Nanobody swaps against a Cupriavidus universal stress protein

The target is a universal stress protein from Cupriavidus: MFKTILVAIDGSRSAERALDQAIDIARAMQSRIEVLHITVDPDFLFDTSVLAPMEIRNRMIERGKKVLNVADERLRAAGVTHRATLLEESATPGQVPSVICMHADATNADLIVMGTHGLRGIRRLVLGSAAEGVIRQTAKPVLLVKSELPE

Starting nanobody, with both chains numbered sequentially: QVQLQESGGGLVQAGDSLRLSCTTSGSFFRYLTFGWFRQAPGEEREFGASIGSHGSTKYADSVKGRFTISRDNAKNTVYLQMNSLKAEDTAVYYCAARLGLISTRADEYDYWGQGTQVTVSS

The predicted pose of the binder on its target:
Amino acid sequence: MFKTILVAIDGSRSAERALDQAIDIARAMQSRIEVLHITVDPDFLFDTSVLAPMEIRNRMIERGKKVLNVADERLRAAGVTHRATLLEESATPGQVPSVICMHADATNADLIVMGTHGLRGIRRLVLGSAAEGVIRQTAKPVLLVKSELPE
Amino acid sequence: QVQLQESGGGLVQAGDSLRLSCTTSGSFFRYLTFGWFRQAPGEEREFGASIGSHGSTKYADSVKGRFTISRDNAKNTVYLQMNSLKAEDTAVYYCAARLGLISTRADEYDYWGQGTQVTVSS
């Protein structure tokens, strides 16, 4: 039985679908959900060449809060007990899986739910580096959720 | 794994200063927000001070102006400088850590040290 589900989100479509799937499981199992917001490359979102580092950080925090607010509203509407965590510091690509696994251990999660790809979207049927790294690093069950079937 | 180790507690007289240290194992120090909480006998654990991953700070009103929290990323260590100590500061002081923003709520911190005793005699 899954009592605590960790959902890693970054605002991508596959992460949105991952949250949907986690909500369905949590309602069936009366689980709590730990939502972890994973930062994305700010160059994907802003023209960072004209911004001071503190301005970039502030914009990333504001975006993360908006992503988590949307998740919070969906979880409240579904009647699911939850806690939301914003990762302030951008992790290097290699450290993202380790941060997810660390938080799963700290929260005693017994299921990790995440999308197969992030915001950059890969058209190939290849796992994103975060999903691949999590699978390699944890013995906990991992549920990977696709955003759509590629052509 | 994240493990927290407090040190620097002891017995001091009112008006004295004391510095607590909290050393973190592992490579995740730079992502963590730290808090110092304290618990007097028979009381609930109360918030003292916190410091975010980028150096922002927050203090309980009871310690503001007397306590200073700081962090040294090179040493994976968080400090609590306690000045002008009073008898009511007597407590076990706990270092705590979490991912995410500063919080004054103990139940939002996922990592805890064993605690270090601070005793302030009149």
């Amino acid at each position: 039985m899954f009592k605590t589900i960790l959902v890693a989100i970054d605002g991508s479509r596959s992460a949105e679908r991952a949250l949907d799937q986690a909500i369905d499981i949590a309602r069936a199992m009366q689980s709590r959900i730990e939502v972890l917001h994973i930062t994305v490359d700010p160059d994907f979102l802003f023209d960072t060449s004209v911004l001071a580092p503190m301005e970039i950080r502030n914009r990333m925090i504001e975006r993360g809060k908006k992503v988590l607010n949307v998740a919070d509203e969906r979880l409240r509407a579904a009647g699911v007990t939850h806690r939301a965590t914003l990762l302030e510091e951008s992790a290097t690509p290699g450290q993202v899986p380790s941060v997810i696994c660390m938080h799963a251990d700290a929260t005693n999660a017994d299921l990790i739910v995440m999308g197969t790809h992030g915001l950059r979207g890969i058209r190939r049927l290849v796992l994103g580096s975060a999903a691949e790294g999590v699978i390699r690093q944890t013995a906990k069950p991992v549920l990977l959720v696709k955003s759509e079937l590629p052509e | 794994q994240v493990q927290l180790q407090e040190s620097g507690g002891g017995l001091v007289q009112a008006g004295d200063s004391l510095r607590l240290s909290c050393t973190t194992s592992g490579s995740f120090f730079r992502y963590l927000t730290f808090g110092w909480f304290r618990q007097a006998p028979g009381e609930e654990r109360e918030f003292g001070a916190s410091i975010g991953s980028h150096g922002s700070t927050k203090y309980a009103d009871s310690v503001k102006g007397r306590f200073t929290i700081s962090r040294d990323n090179a040493k994976n260590t968080v400090y609590l400088q306690m000045n002008s100590l009073k008898a009511e500061d007597t407590a076990v002081y706990y270092c705590a850590a979490r991912l995410g923003l500063i919080s004054t709520r103990a139940d939002e911190y996922d990592y805890w040290g064993q605690g270090t005793q601070v005793t302030v005699s009149s």

All structures and binding outcomes here were predicted computationally, and none was measured.

1. The F28->I/Y111->W variant was predicted to perform far worse than the starting design, which remained the reference, meaning the best design so far. Binder F28, in CDR1, had rested against target helix residues S98, V99 and M102. Binder Y111, in CDR3, had touched target A106 and hydrogen-bonded to the M102 backbone. The variant could not be placed reliably, so contacts did not explain the loss.

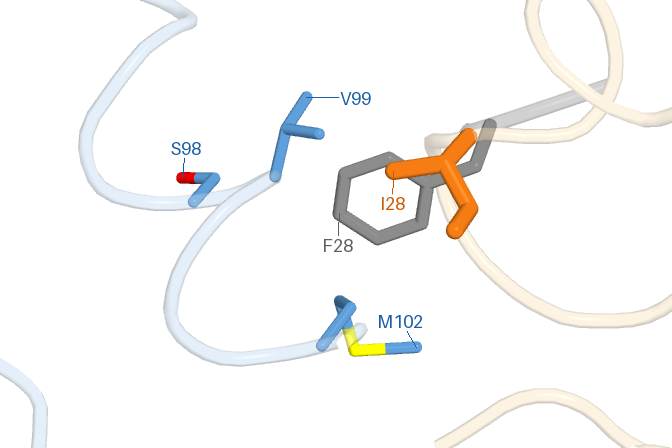
F28->I beside target S98, V99 and M102, with the old side chain gray, the new one orange and target residues blue. These views use one predicted model apiece and draw its polar contacts as dashes; a bond that most other predictions lack is treated as absent in the text.

2. Given F28->L/S53->I, the binder was expected to bind about the same, and the reference stood. Leucine kept the contacts with target S98, V99 and M102, suggesting that a ring was not essential there. In CDR2, isoleucine traded serine's hydrogen bond to target E88 for packing against E88 and E89. Binder Y111 also gained packing with target M102.

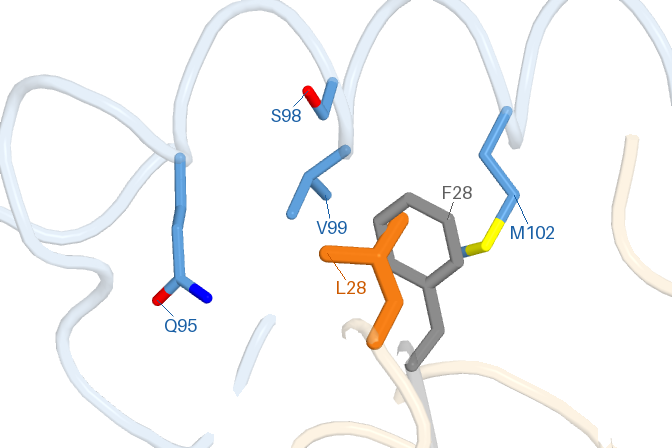
F28->L beside target Q95, S98, V99 and M102.

3. Against the reference, Y31->F/L101->R won on predicted binding and was carried forward. Without the hydroxyl, binder F31 lost a hydrogen bond to target Q95 but still lay against L87, E89, A91, Q95 and V99, a partly nonpolar patch suited to phenylalanine. Binder L101 had contacted target L86 and E88, whereas arginine only grazed E88. Binder S53 lost its hydrogen bond to target E88, and binder R98 neared the like-charged target R83. These contacts offered no clear reason for the gain.

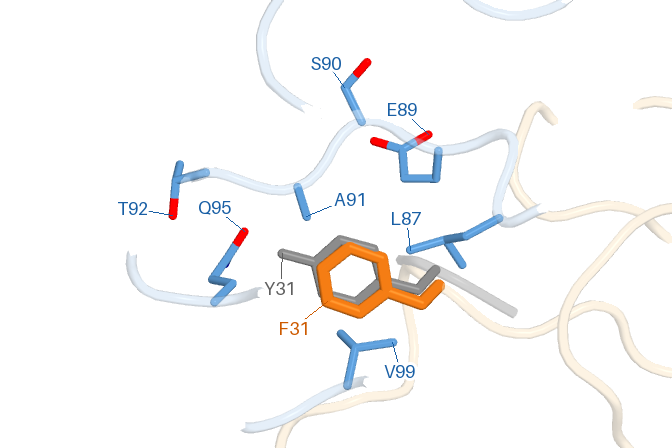
Y31->F among target L87, E89, A91, Q95 and V99.

4. S53->R/D110->N was predicted to weaken binding greatly. Binder S53 had only brushed target E89, but D110, in CDR3, had formed a salt bridge with target R83 and touched A106. Neutral asparagine cannot supply that charge pairing, a plausible cost, although no dependable complex emerged and the bulky arginine could also have contributed.

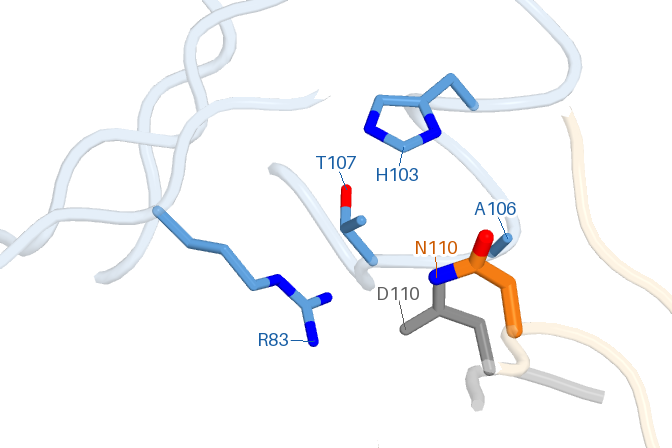
D110->N near target R83, H103, A106 and T107.

5. The F31->Y/D110->S variant performed far worse than the reference in the prediction. Tyrosine restored the hydrogen bond to target Q95 and kept most of the ring's contacts. Serine lost the bridge to target R83 and scarcely reached A106, while binder E108 lost its backbone hydrogen bond to target R83. That disruption looked the likelier cause, though neither swap was tried alone.

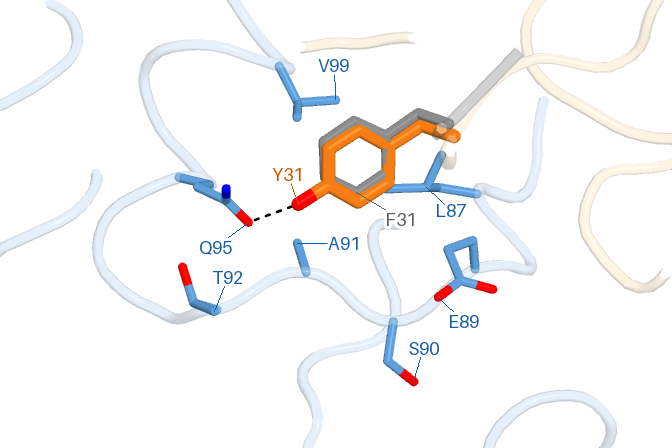
F31->Y among target L87, E89, A91, Q95 and V99.

6. With L32->F/H54->K, the binder was expected to bind better, and this became the reference. Binder L32 had made no consistent contact, whereas the larger phenylalanine reached target M102, a good nonpolar partner for a ring. Lysine exchanged histidine's contacts with target R57, E88 and E89, hydrogen bonds included, for a salt bridge with E88. Either the packing or the charge pairing could have helped.

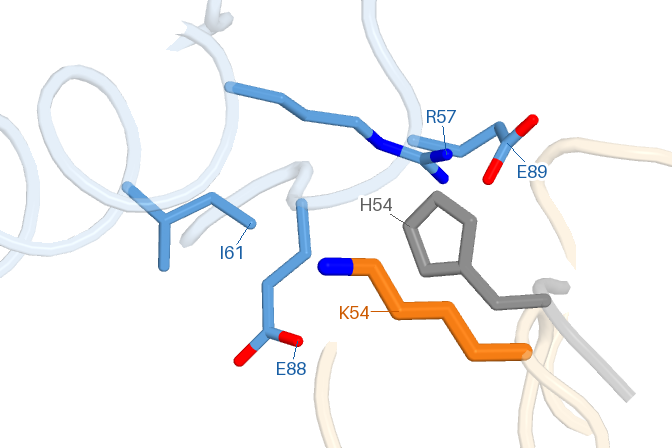
H54->K near target R57, I61, E88 and E89.

7. Against the reference, F28->I/K54->R lost on predicted binding. Isoleucine touched target M102 but no longer S98 or V99, perhaps because branching near the backbone fitted less well than phenylalanine or leucine had. Arginine preserved the positive charge but gave up the bridge to target E88 and settled against target R57, where repulsion was plausible.

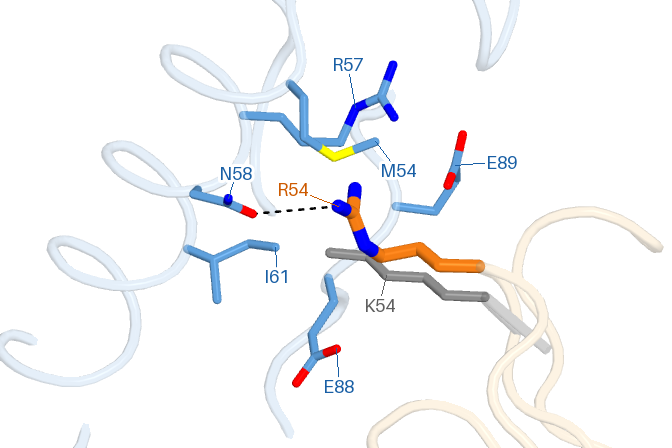
K54->R near target R57, I61, E88 and E89.

8. K54->M/D110->R was computed to weaken binding sharply. Methionine lay against target R57, I61 and E88 without a salt bridge. Binder R110 paired with target E34, but put positive charge beside target R83. Binder L99, E108 and Y111 also lost contacts with target L87, R83 and M102, respectively. The new bridge apparently could not offset these losses.

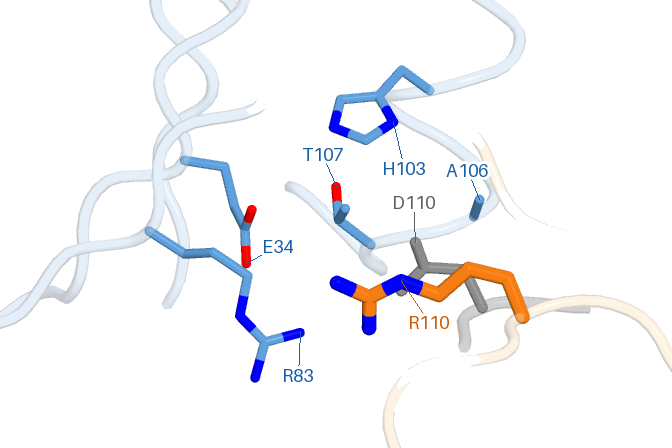
D110->R near target E34, R83, H103 and A106.

9. The F31->N/D110->W variant was predicted to perform far worse than the reference. A small polar side chain replaced the ring that had covered target L87, A91 and V99, and a bulky neutral one replaced the acid paired with target R83. Both seemed poor chemical matches, but the modelled complex was too uncertain to show new contacts.

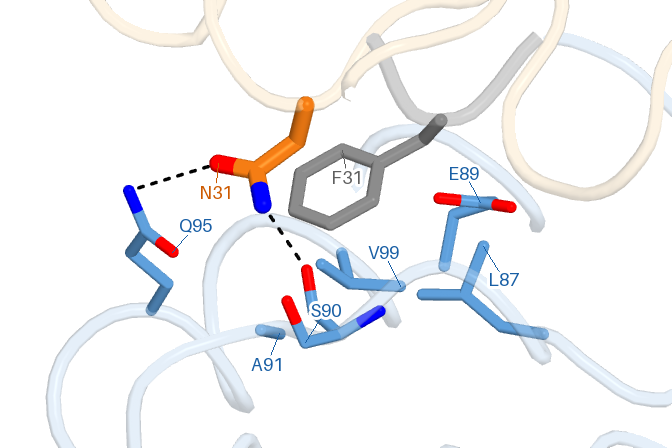
F31->N among target L87, E89, A91, Q95 and V99.

10. Given F32->I/D107->N, the binder was expected to bind worse. Isoleucine did not maintain the contact with target M102, and packing also disappeared between binder F31 and target V99, and between binder Y111 and target M102. Binder position 107 only skimmed target R83 before and after, so the missing ring seemed the more probable cause.

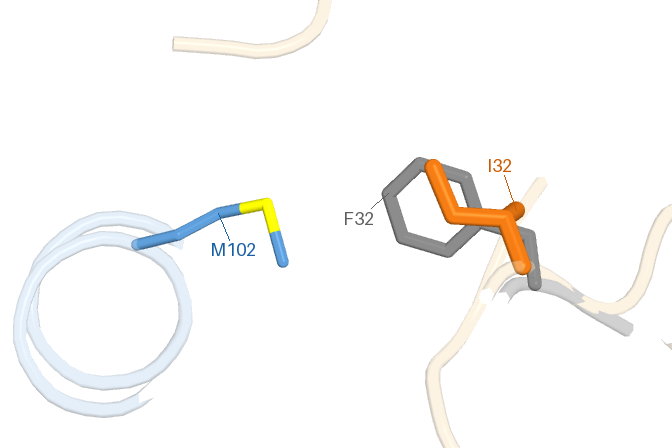
F32->I beside target M102.

11. Against the reference, R101->L/D110->N lost on computed binding. In this reference, binder R101 formed a salt bridge with target E88, albeit near the positive K65; leucine instead nestled against target L86 and E88. Asparagine hydrogen-bonded to the target A106 backbone but lost the R83 bridge. Binder F31, E108 and Y111 shed contacts too. Losing either charge pair could have mattered.

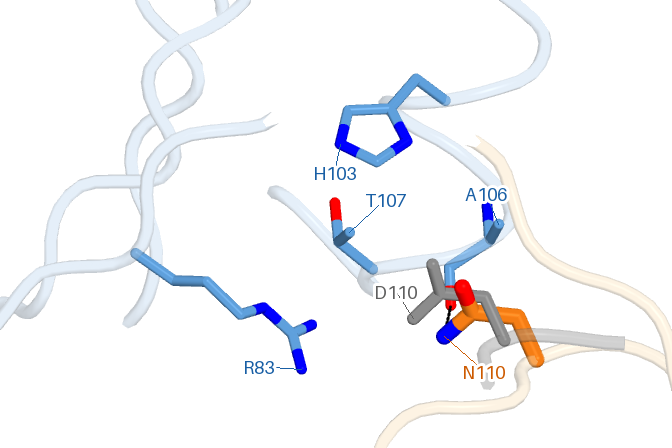
D110->N beside target R83, H103, A106 and T107.

12. F31->Y/K54->H, which restored two starting residues, was predicted to weaken binding. Tyrosine hydrogen-bonded to target Q95 in place of packing against it, and histidine replaced the salt bridge to target E88 with a hydrogen bond to E89. This suggested that binder F31, K54 or both were useful, without separating them.

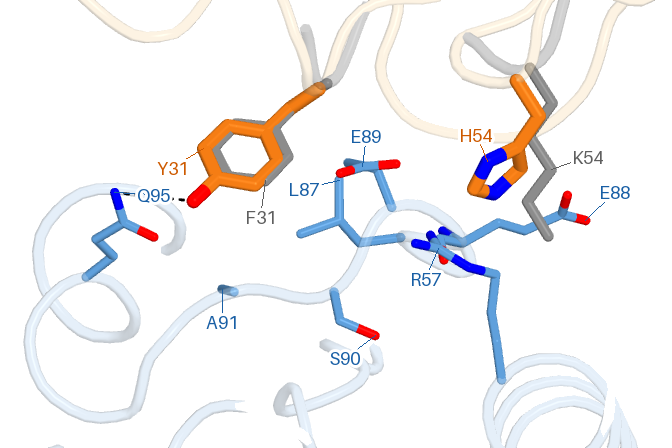
F31->Y/K54->H near target R57, L87, E88, E89 and Q95.

13. The S53->Y/D110->T variant performed far worse than the reference in the prediction. Threonine removed the charge facing target R83, while tyrosine added bulk where serine had just reached target E89. With no trustworthy placement, the cause stayed uncertain, though the result matched the earlier replacements of binder D110.

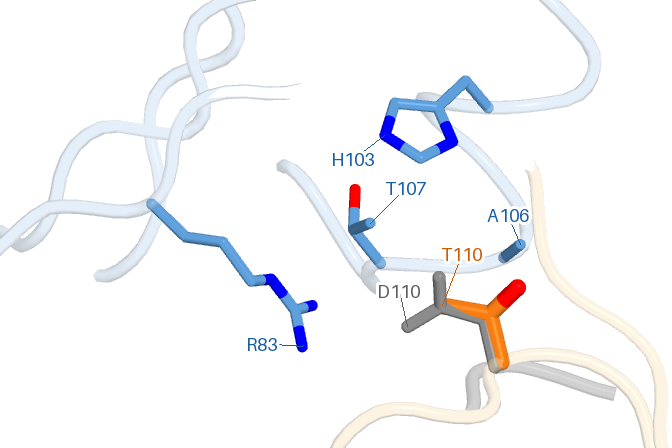
D110->T near target R83, H103, A106 and T107.

14. With S103->V/Y111->V, the binder was expected to bind better, and both swaps entered the reference. Binder position 103 had no lasting target contact in either form. At binder position 111, valine gave up tyrosine's packing and hydrogen bond with target M102 and only lightly met A106. The contacts did not explain the improvement.

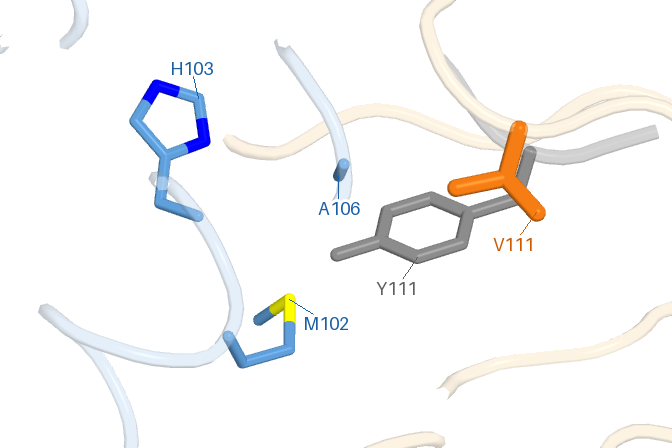
Y111->V beside target M102, H103 and A106.

15. Against the reference, F28->W/L99->F lost on predicted binding. Tryptophan kept target S98 and M102 but exchanged V99 for Q95. In CDR3, phenylalanine retained leucine's contacts with target L87, M102 and H103 and added V99. The larger side chains may have crowded a surface that was already well filled.

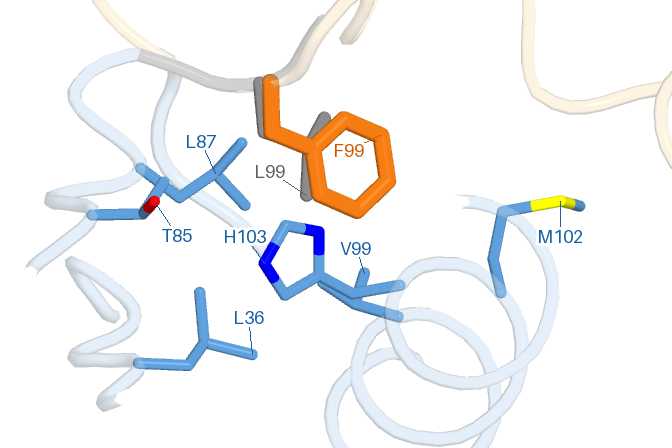
L99->F among target L87, V99, M102 and H103.

16. R30->L/L99->P was predicted to weaken binding severely, leaving the reference unchanged. Binder R30 had formed a salt bridge with target E89 and hydrogen bonds to Q95 and the S90 backbone, none of which a leucine side chain can make. Proline may have distorted CDR3 where it met target L87, M102 and H103. No reliable structure was available to check either idea.

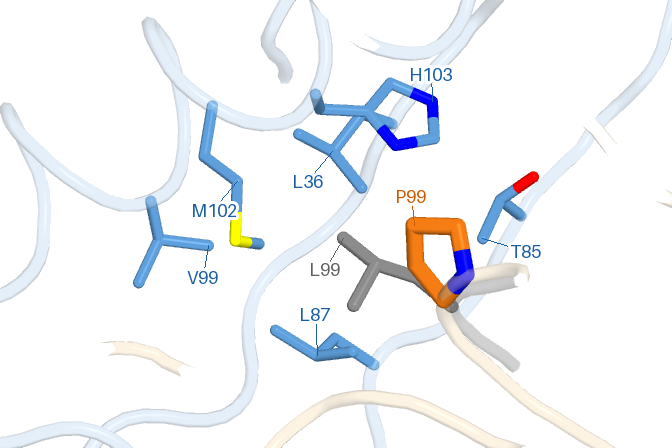
L99->P among target L87, V99, M102 and H103.

The best design overall carried Y31->F/L32->F/H54->K/L101->R/S103->V/Y111->V: QVQLQESGGGLVQAGDSLRLSCTTSGSFFRFFTFGWFRQAPGEEREFGASIGSKGSTKYADSVKGRFTISRDNAKNTVYLQMNSLKAEDTAVYYCAARLGRIVTRADEYDVWGQGTQVTVSS

It was predicted to bind far better than the starting nanobody, and its interface was modelled with confidence.

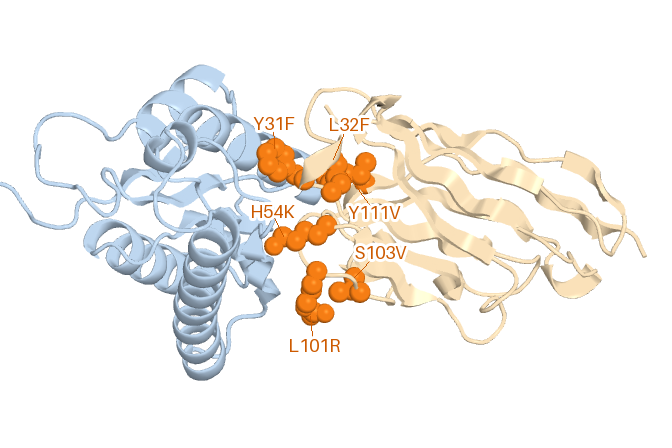
The final complex, with the target pale blue, the binder pale orange and side chains that differ from the start as orange spheres.

The predictions favored nonpolar cover over target L87, V99 and M102, supplied by binder F28, F31, F32 and L99, with framework V2 also touching the methionine. Shape appeared to matter: leucine was tolerated at binder position 28, while variants with isoleucine at 28 or 32, tryptophan at 28, asparagine at 31, or phenylalanine or proline at 99 fell behind.

Around that patch, they favored complementary charges. The most consistent case was binder D110 opposite target R83, since every variant replacing it fared worse; the backbone of binder E108 engaged the same arginine. Target E88 and E89 appeared to suit the binder's positive R30, K54 and perhaps R101. In the final model, however, only R30 of these kept a salt bridge, and K54 simply rested against target E88. Binder V103 and V111 came with a gain but had no evident interface role.

Because the swaps came in pairs, these individual preferences remained inferences. On balance, the predictions favored keeping the binder's CDR1 phenylalanines, R30, K54, L99 and D110, and avoiding extra bulk at 28 and 99 or the loss of the acid facing target R83.